The target is a DUF4174 domain-containing protein from Nonlabens ponticola.

Target sequence: MKSILQTSLFFIFLITSSMTNAQSIEKHEWKERVLLIMEKESESSNTEKQIDLLLDNANGLKERQLVTYVISEKQAQKLDRANGKLVKTTNSDHLFYRYNKGNADFKVILIGLDGTVKNKYLEPVSTKKLFTIIDGMPMRKAEIKKGN

Starting minibinder: SPTPEELAALKADLRALVEEFLRAFGGPFTPEFIRRVNVSLAEYRALFAAMKEIFRQHGLDPANLGEILGIHVEDGPADNEEIRRFLLQLWKAL

Structure prediction before any mutation:
Amino acid sequence: MKSILQTSLFFIFLITSSMTNAQSIEKHEWKERVLLIMEKESESSNTEKQIDLLLDNANGLKERQLVTYVISEKQAQKLDRANGKLVKTTNSDHLFYRYNKGNADFKVILIGLDGTVKNKYLEPVSTKKLFTIIDGMPMRKAEIKKGN
Amino acid sequence: SPTPEELAALKADLRALVEEFLRAFGGPFTPEFIRRVNVSLAEYRALFAAMKEIFRQHGLDPANLGEILGIHVEDGPADNEEIRRFLLQLWKAL
């Protein structure tokens, strides 16, 4: 019984993997948590503020494996938390349209390790608030308990 | 967002998936069996990936799985008891 299930789950996993391209943020699933910063206008003051808040605690981002992207209609950029620079990256699944259907001027989305949306914000959010949410998650509590 | 008919069709496919999953462990999709089943994290992640694929087949974004099903989905369970709690949430939602 169980070895038949393992074979069936293996085939389901193989089918899912072959049908899912290495998309820009799905590659993070079960590896990193993702923060998406949506902006309609390039170099918005809210985006600048959000990046400054994150960089003030870059070690906290690293500890929680939180990767950050700035997304507009034109491009997706990954935040290098070590130097504060935005590096252009692939936008193969059109992340702005996928995650900003309401077309907000500014939005922040927290995506968990399982790849699902956990929280949304329409204004800059502090690392204290983000880390409180992340630190309350089962996988984060287990990481902390094991000294990870 | 899905209409009531679209949501019902999605739930029917998800229920069938979870029923088949639990049948391989020797039991039905019921709270009584869920409370005693032993599921590894790897088996949970495979089930969750299959659920996401069903969402995609219905034209729905699996990133919104919790909102669409009306369940609370954390980063995922860290142990077997949390997997059982997730399965109980599915039983209530599906």

The structures and binding outcomes described here all come from prediction, and none has been measured.

We begin with E74→R, in a binder loop. E74 lies against the target's P138 and hydrogen-bonds to its K118 through the backbone. If we reverse this charge, predicted binding holds about steady, and the starting design stays. Arginine keeps both contacts and adds a hydrogen bond to the backbone of the target's G136, but it also brings a positive charge near the target's K141. The gain and the repulsion may roughly cancel.

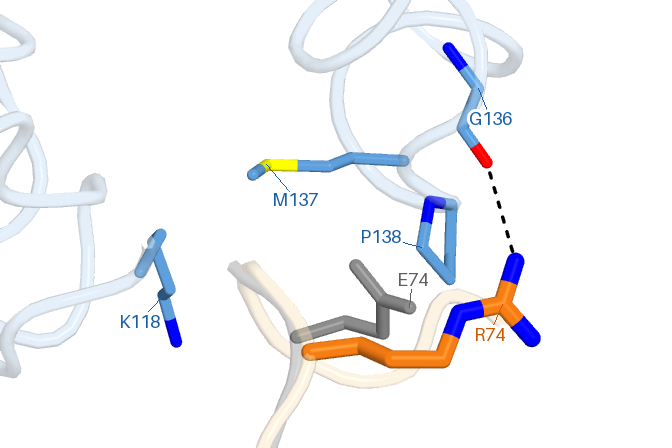
E74→R near the target's K118, G136, M137 and P138, with the old side chain gray, the new one orange and target residues blue. These views use one predicted model apiece and draw its polar contacts as dashes; some don't hold up in repeat predictions, and the text doesn't count them.

The next step is R45→F, in the binder's third helix, where arginine rests on the target's W30. The variant is predicted to associate about as readily as the starting design, and is not kept. Phenylalanine also meets W30, but the pose shifts: the binder's Y44 loses W30, and its D75 loses the target's M139. An aromatic ring suits a tryptophan, yet here it seems only to trade one set of contacts for another.

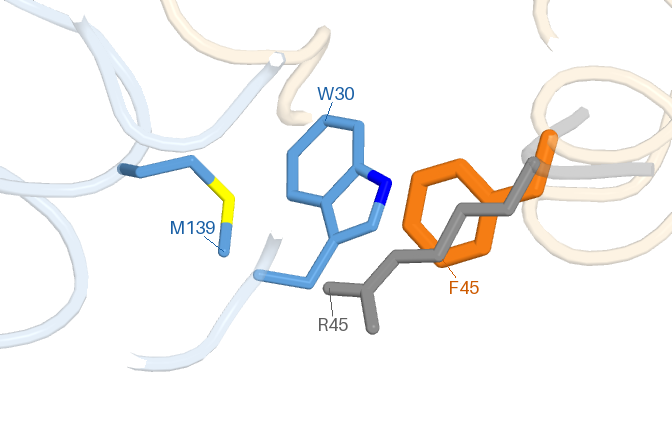
R45→F, shown with the target's W30 and M139.

G76→A adds a methyl group to a binder loop residue that only grazes the target's W30, D114, P138 and M139. Against the target, the alanine form is predicted to perform far worse than the starting design, and we drop it. No reliable complex emerges, so there are no new contacts to inspect. The loop may have no room for a side chain here, or may need backbone angles that only glycine adopts easily.

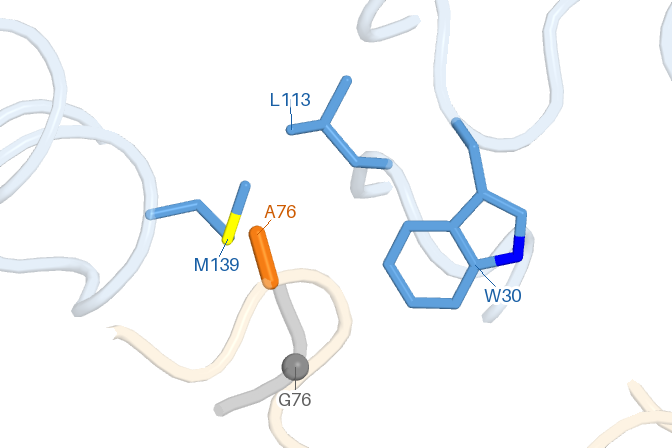
G76→A laid onto the earlier design's pose, beside the target's W30, L113 and M139.

Back in the third helix we try F48→K. The binder's phenylalanine lies across the target's D114 and T116. With lysine in its place, we see far looser predicted binding, so F48 stays. The prediction no longer settles on a position for the binder. Although lysine could in principle pair with D114, a flexible, charged chain is probably a poor substitute for a broad ring covering this target loop.

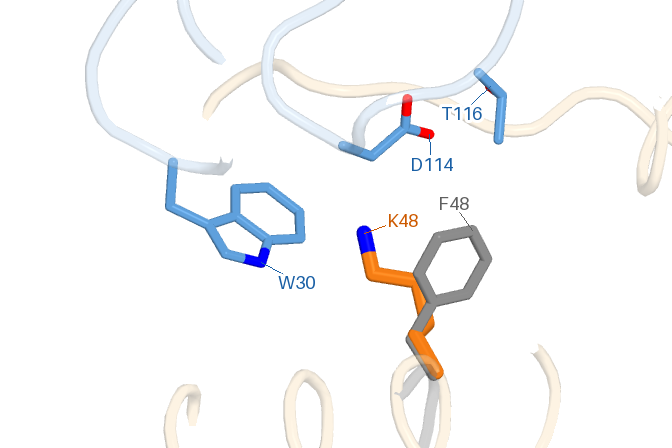
F48→K superimposed on the earlier pose, with the target's W30, D114 and T116.

A24→V and D75→Q come together. A24, in the binder's first helix, has no consistent contact with the target. The binder's loop residue D75 sits among the target's R33, G112, L113, M137 and M139, forming a salt bridge with R33 and a hydrogen bond to the L113 backbone. This variant is expected to associate far less readily than the starting design, and is discarded. Its placement on the target is uncertain. Glutamine is longer than aspartate and cannot make the salt bridge, so I suspect position 75, though the step does not separate the two changes.

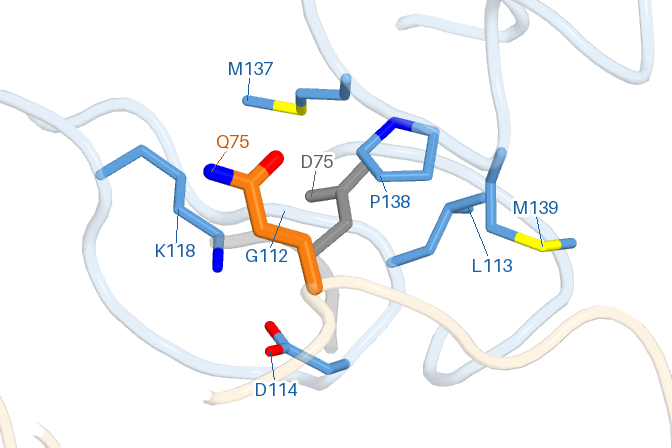
D75→Q among the target's G112, L113, D114, K118, M137, P138 and M139.

E74→D shortens the binder's glutamate, which touches the target's P138 and makes the backbone hydrogen bond to K118, by one methylene. The aspartate form is predicted to perform far better than the starting design, and becomes the best design so far. D74 keeps both contacts and also reaches the target's M137. Farther off, the binder's A46 picks up the target's L14, and its R56 hydrogen-bonds to the target's N21. Since the charge is unchanged, and long side chains of either charge fared alike, the shorter one probably lets the loop seat more snugly.

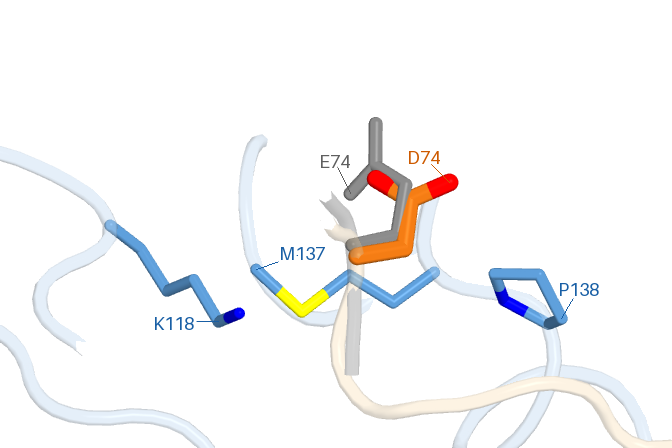
E74→D with the target's K118, M137 and P138.

With D74 in place, we enlarge two alanines in the binder's third helix, through A46→I and A49→R. A46 contacts F11 and L14 on the target's hydrophobic N-terminal helix, while A49 just brushes S18. When we introduce both, predicted binding is looser than for the best design so far, and neither is kept. Isoleucine touches the same two residues as alanine, arginine finds no lasting partner, and the bond from the binder's R56 to N21 disappears. Extra bulk may hold the helices apart, but either change could be responsible.

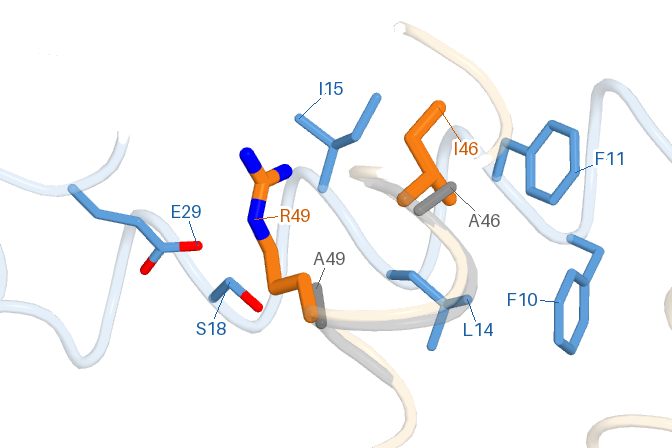
A46→I and A49→R, with the target's F10, F11, L14, I15, S18 and E29.

E43→Q and D79→S remove two negative charges from the binder. E43, in the third helix, lies against the target's F11, and the loop residue D79 has no regular partner on the target. The variant is predicted to associate more readily than the best design so far, so both changes go forward. Q43 only skims the target's I4, and S79 stays out of contact. The binder's E53 gains the target's S18, while its F21, A46 and R56 lose F10, L14 and N21, respectively. These contacts do not explain the improvement. Taking a charge away from a hydrophobic surface may help, but neither change is tested alone.

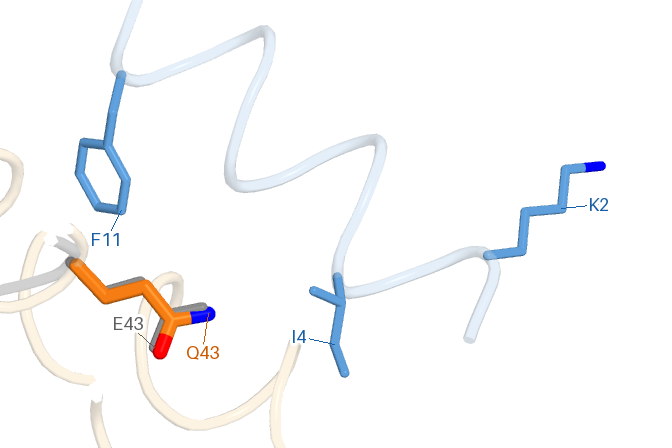
E43→Q near the target's K2, I4 and F11.

E82→D shortens an acidic side chain in the binder's fifth helix, where it touches the target's P138. Against the target, this form is computed to perform better than the best design so far, and replaces it. D82 still touches P138, and the contact between the binder's E53 and S18 is gone. The binder's D75 gains a backbone-to-backbone hydrogen bond with the target's D114, although this puts two negative charges close together. The shorter side chain may let the neighboring binder loop settle further in.

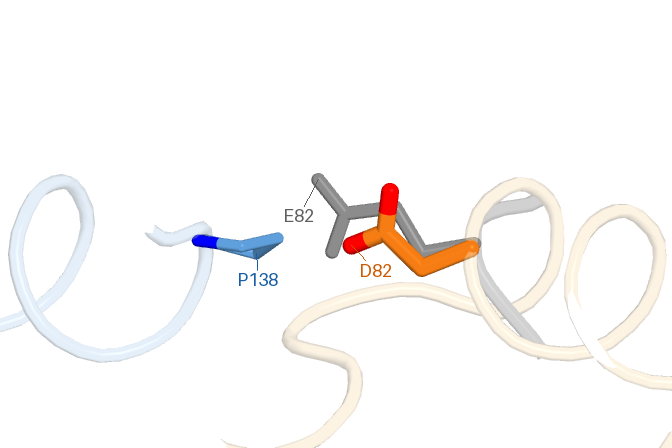
E82→D next to the target's P138.

The binder now carries Q43, D74, S79 and D82, and we try V73→P. This loop valine hydrogen-bonds to the target's K118 through its backbone. With proline there, we see essentially steady predicted binding, and valine is retained. The hydrogen bond survives, which points to the carbonyl as the partner, since proline has no amide hydrogen. The target's M139 merely exchanges the binder's D75 for its A78.

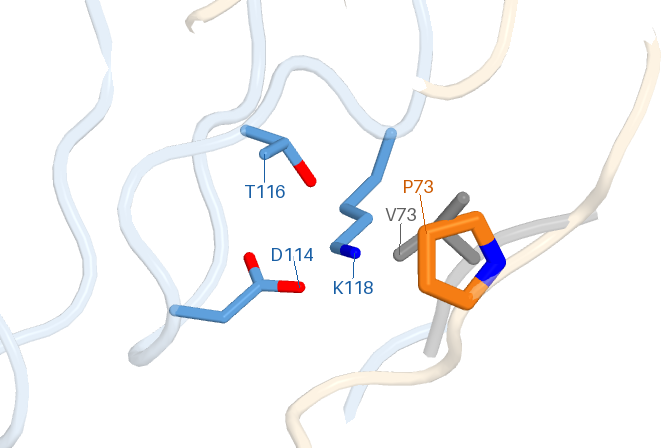
V73→P alongside the target's D114, T116 and K118.

A63→S and D75→Y alter two binder loop positions. A63 rests on the target's Y99 and pairs backbone to backbone with V117, while D75 holds the salt bridge to R33 and the bonds to L113 and D114. The variant is predicted to associate far less readily than the best design so far, and is set aside. It yields no trustworthy docked structure. A large, uncharged tyrosine seems ill suited to the aspartate's enclosed site, although serine may contribute too.

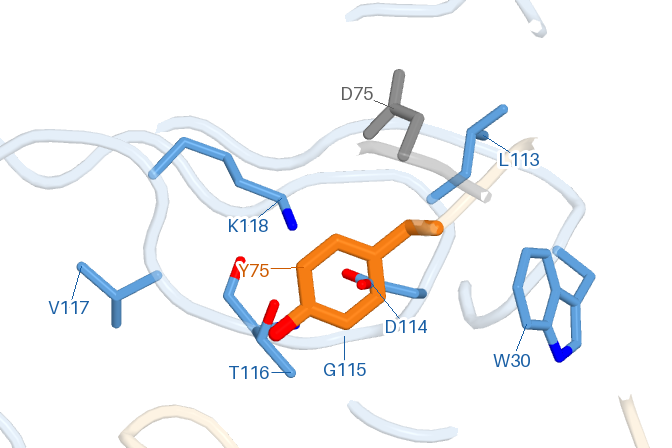
D75→Y laid onto the earlier pose, with the target's W30 and its L113 to K118 stretch.

D74→G removes the binder side chain that lies against the target's P138, at the position whose backbone bonds to K118. The glycine form is expected to perform worse than the best design so far, so aspartate stays. The K118 bond persists, but the P138 contact goes, and the binder's D75 loses its backbone bond to D114. The binder's A78 gains M139. Smaller is evidently not always better: aspartate may be compact enough to fit while still touching the proline and restraining the loop.

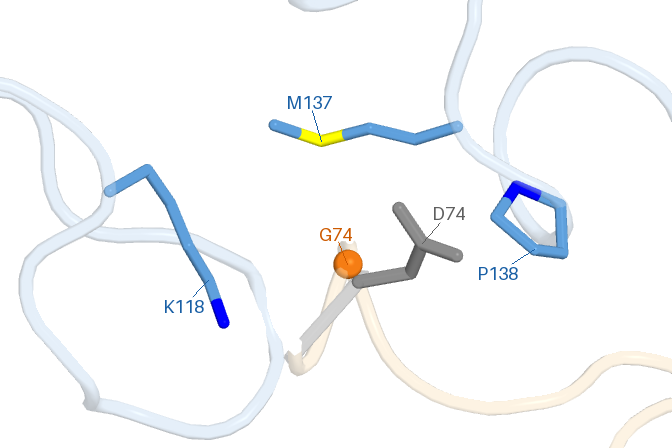
D74→G, shown with the target's K118, M137 and P138.

A63→V and D75→V put valines at the binder's contact with Y99 and V117 and at its salt bridge with R33. If we make both changes, predicted binding is far looser than for the best design so far, and we keep neither. V63 preserves alanine's contacts and adds packing against V117. V75 touches the target's G112, K118 and M137, but loses the salt bridge and both hydrogen bonds. New contacts from the binder's G76 and A78 to M139 do not make up the difference. Position 75 is the likelier cause, since all three variants replacing its aspartate fare far worse, though each also carries a second change.

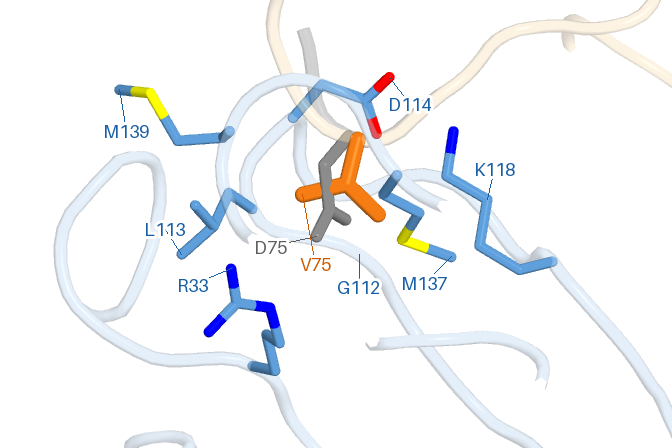
D75→V among the target's R33, G112, L113, D114, K118, M137 and M139.

G76→F places a ring where the binder's glycine lightly touches the target's W30, P138 and M139. This variant is predicted to associate far less readily than the best design so far, and is dropped. It cannot be placed on the target with confidence. Those hydrophobic neighbors might have welcomed phenylalanine, but together with the alanine result, this suggests that the position needs glycine's small size or backbone freedom.

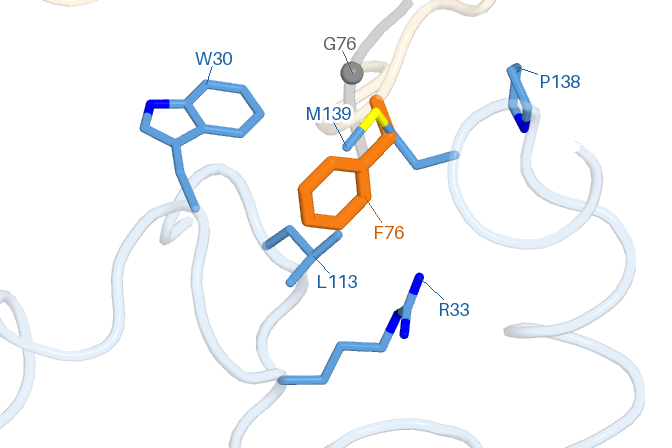
G76→F superimposed on the earlier pose, near the target's W30, R33, L113, P138 and M139.

V73→P returns, now with W91→F. The binder's V73 makes its backbone bond to the target's K118, and W91, in the fifth helix, has no persistent target contact. Against the target, this form is predicted to perform on a par with the best design so far, and is not adopted. P73 again keeps the bond, and F91 stays off the interface. The binder's D75 loses M139 and its backbone bond to D114 at no apparent cost, so that bond alone is unlikely to explain the earlier gain from E82→D.

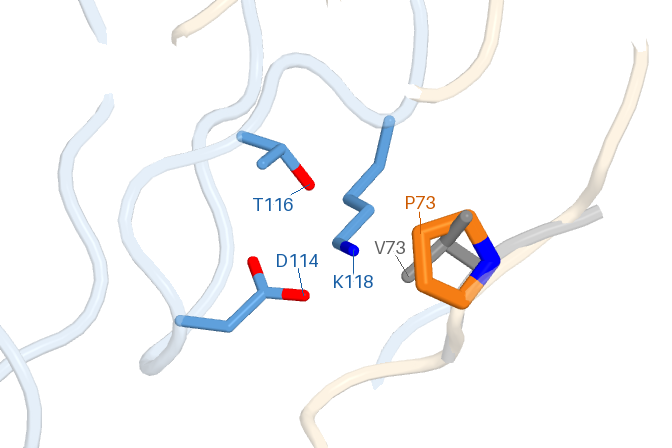
V73→P with the target's D114, T116 and K118.

A42→E and K92→R fall in the binder's third and fifth helices, and neither original residue consistently touches the target. When we introduce them, predicted binding stays about level, and the best design so far stands. Neither new side chain engages the target, which probably explains the indifference.

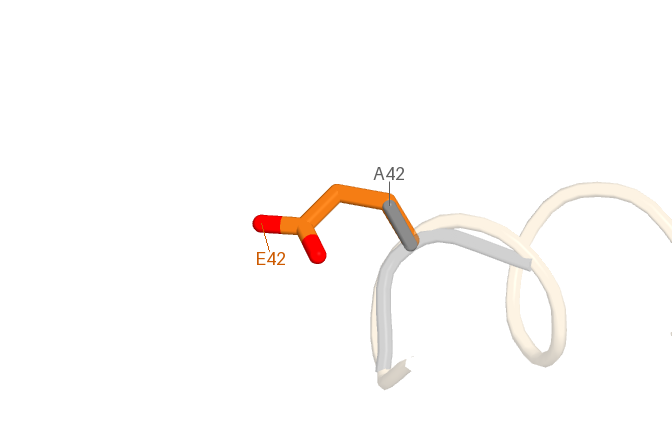
A42→E, with no target residue close enough to be drawn.

The best design overall carries E43→Q, E74→D, D79→S and E82→D. It is predicted to bind far better than the starting design, with a confidently modelled interface.

Final sequence: SPTPEELAALKADLRALVEEFLRAFGGPFTPEFIRRVNVSLAQYRALFAAMKEIFRQHGLDPANLGEILGIHVDDGPASNEDIRRFLLQLWKAL

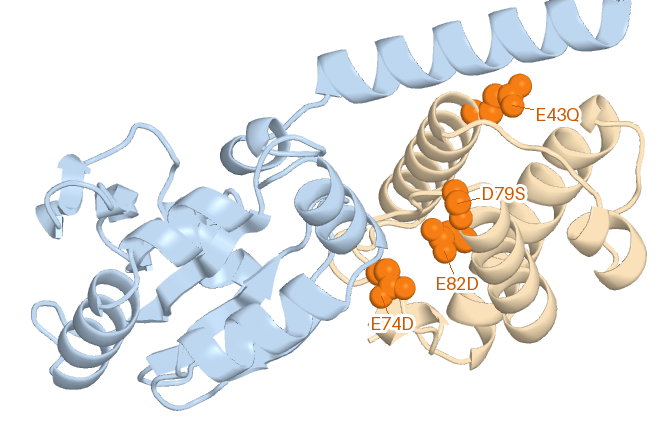
The whole final complex, with the target pale blue, the binder pale orange and the side chains that differ from the start as orange spheres.

What the predictions favor for this target is, above all, a compact binder loop of D74, D75 and G76. Aspartate at 74 does better against the target's P138 than longer side chains or glycine. Aspartate at 75 pairs with R33 and bonds to the L113 backbone, and position 76 appears to need glycine. Nearby, aspartate is preferred to glutamate at 82, while 73 contributes through its backbone and accepts valine or proline.

On the binder's third helix, the predictions favor keeping F48 over the target's D114 and T116, while either arginine or phenylalanine at 45 can meet W30. The modelled interface also includes salt bridges from the binder's K52, D61 and E67 to the target's E29, R98 and K120, though these are never varied, and the backbone pairing of the binder's A63 with V117. Facing the target's N-terminal helix, alanines at 46 and 49 and a neutral residue at 43 are favored, on the evidence of paired changes only. The things to avoid are lysine at 48, a side chain at 76 and, most likely, any loss of the carboxylate at 75.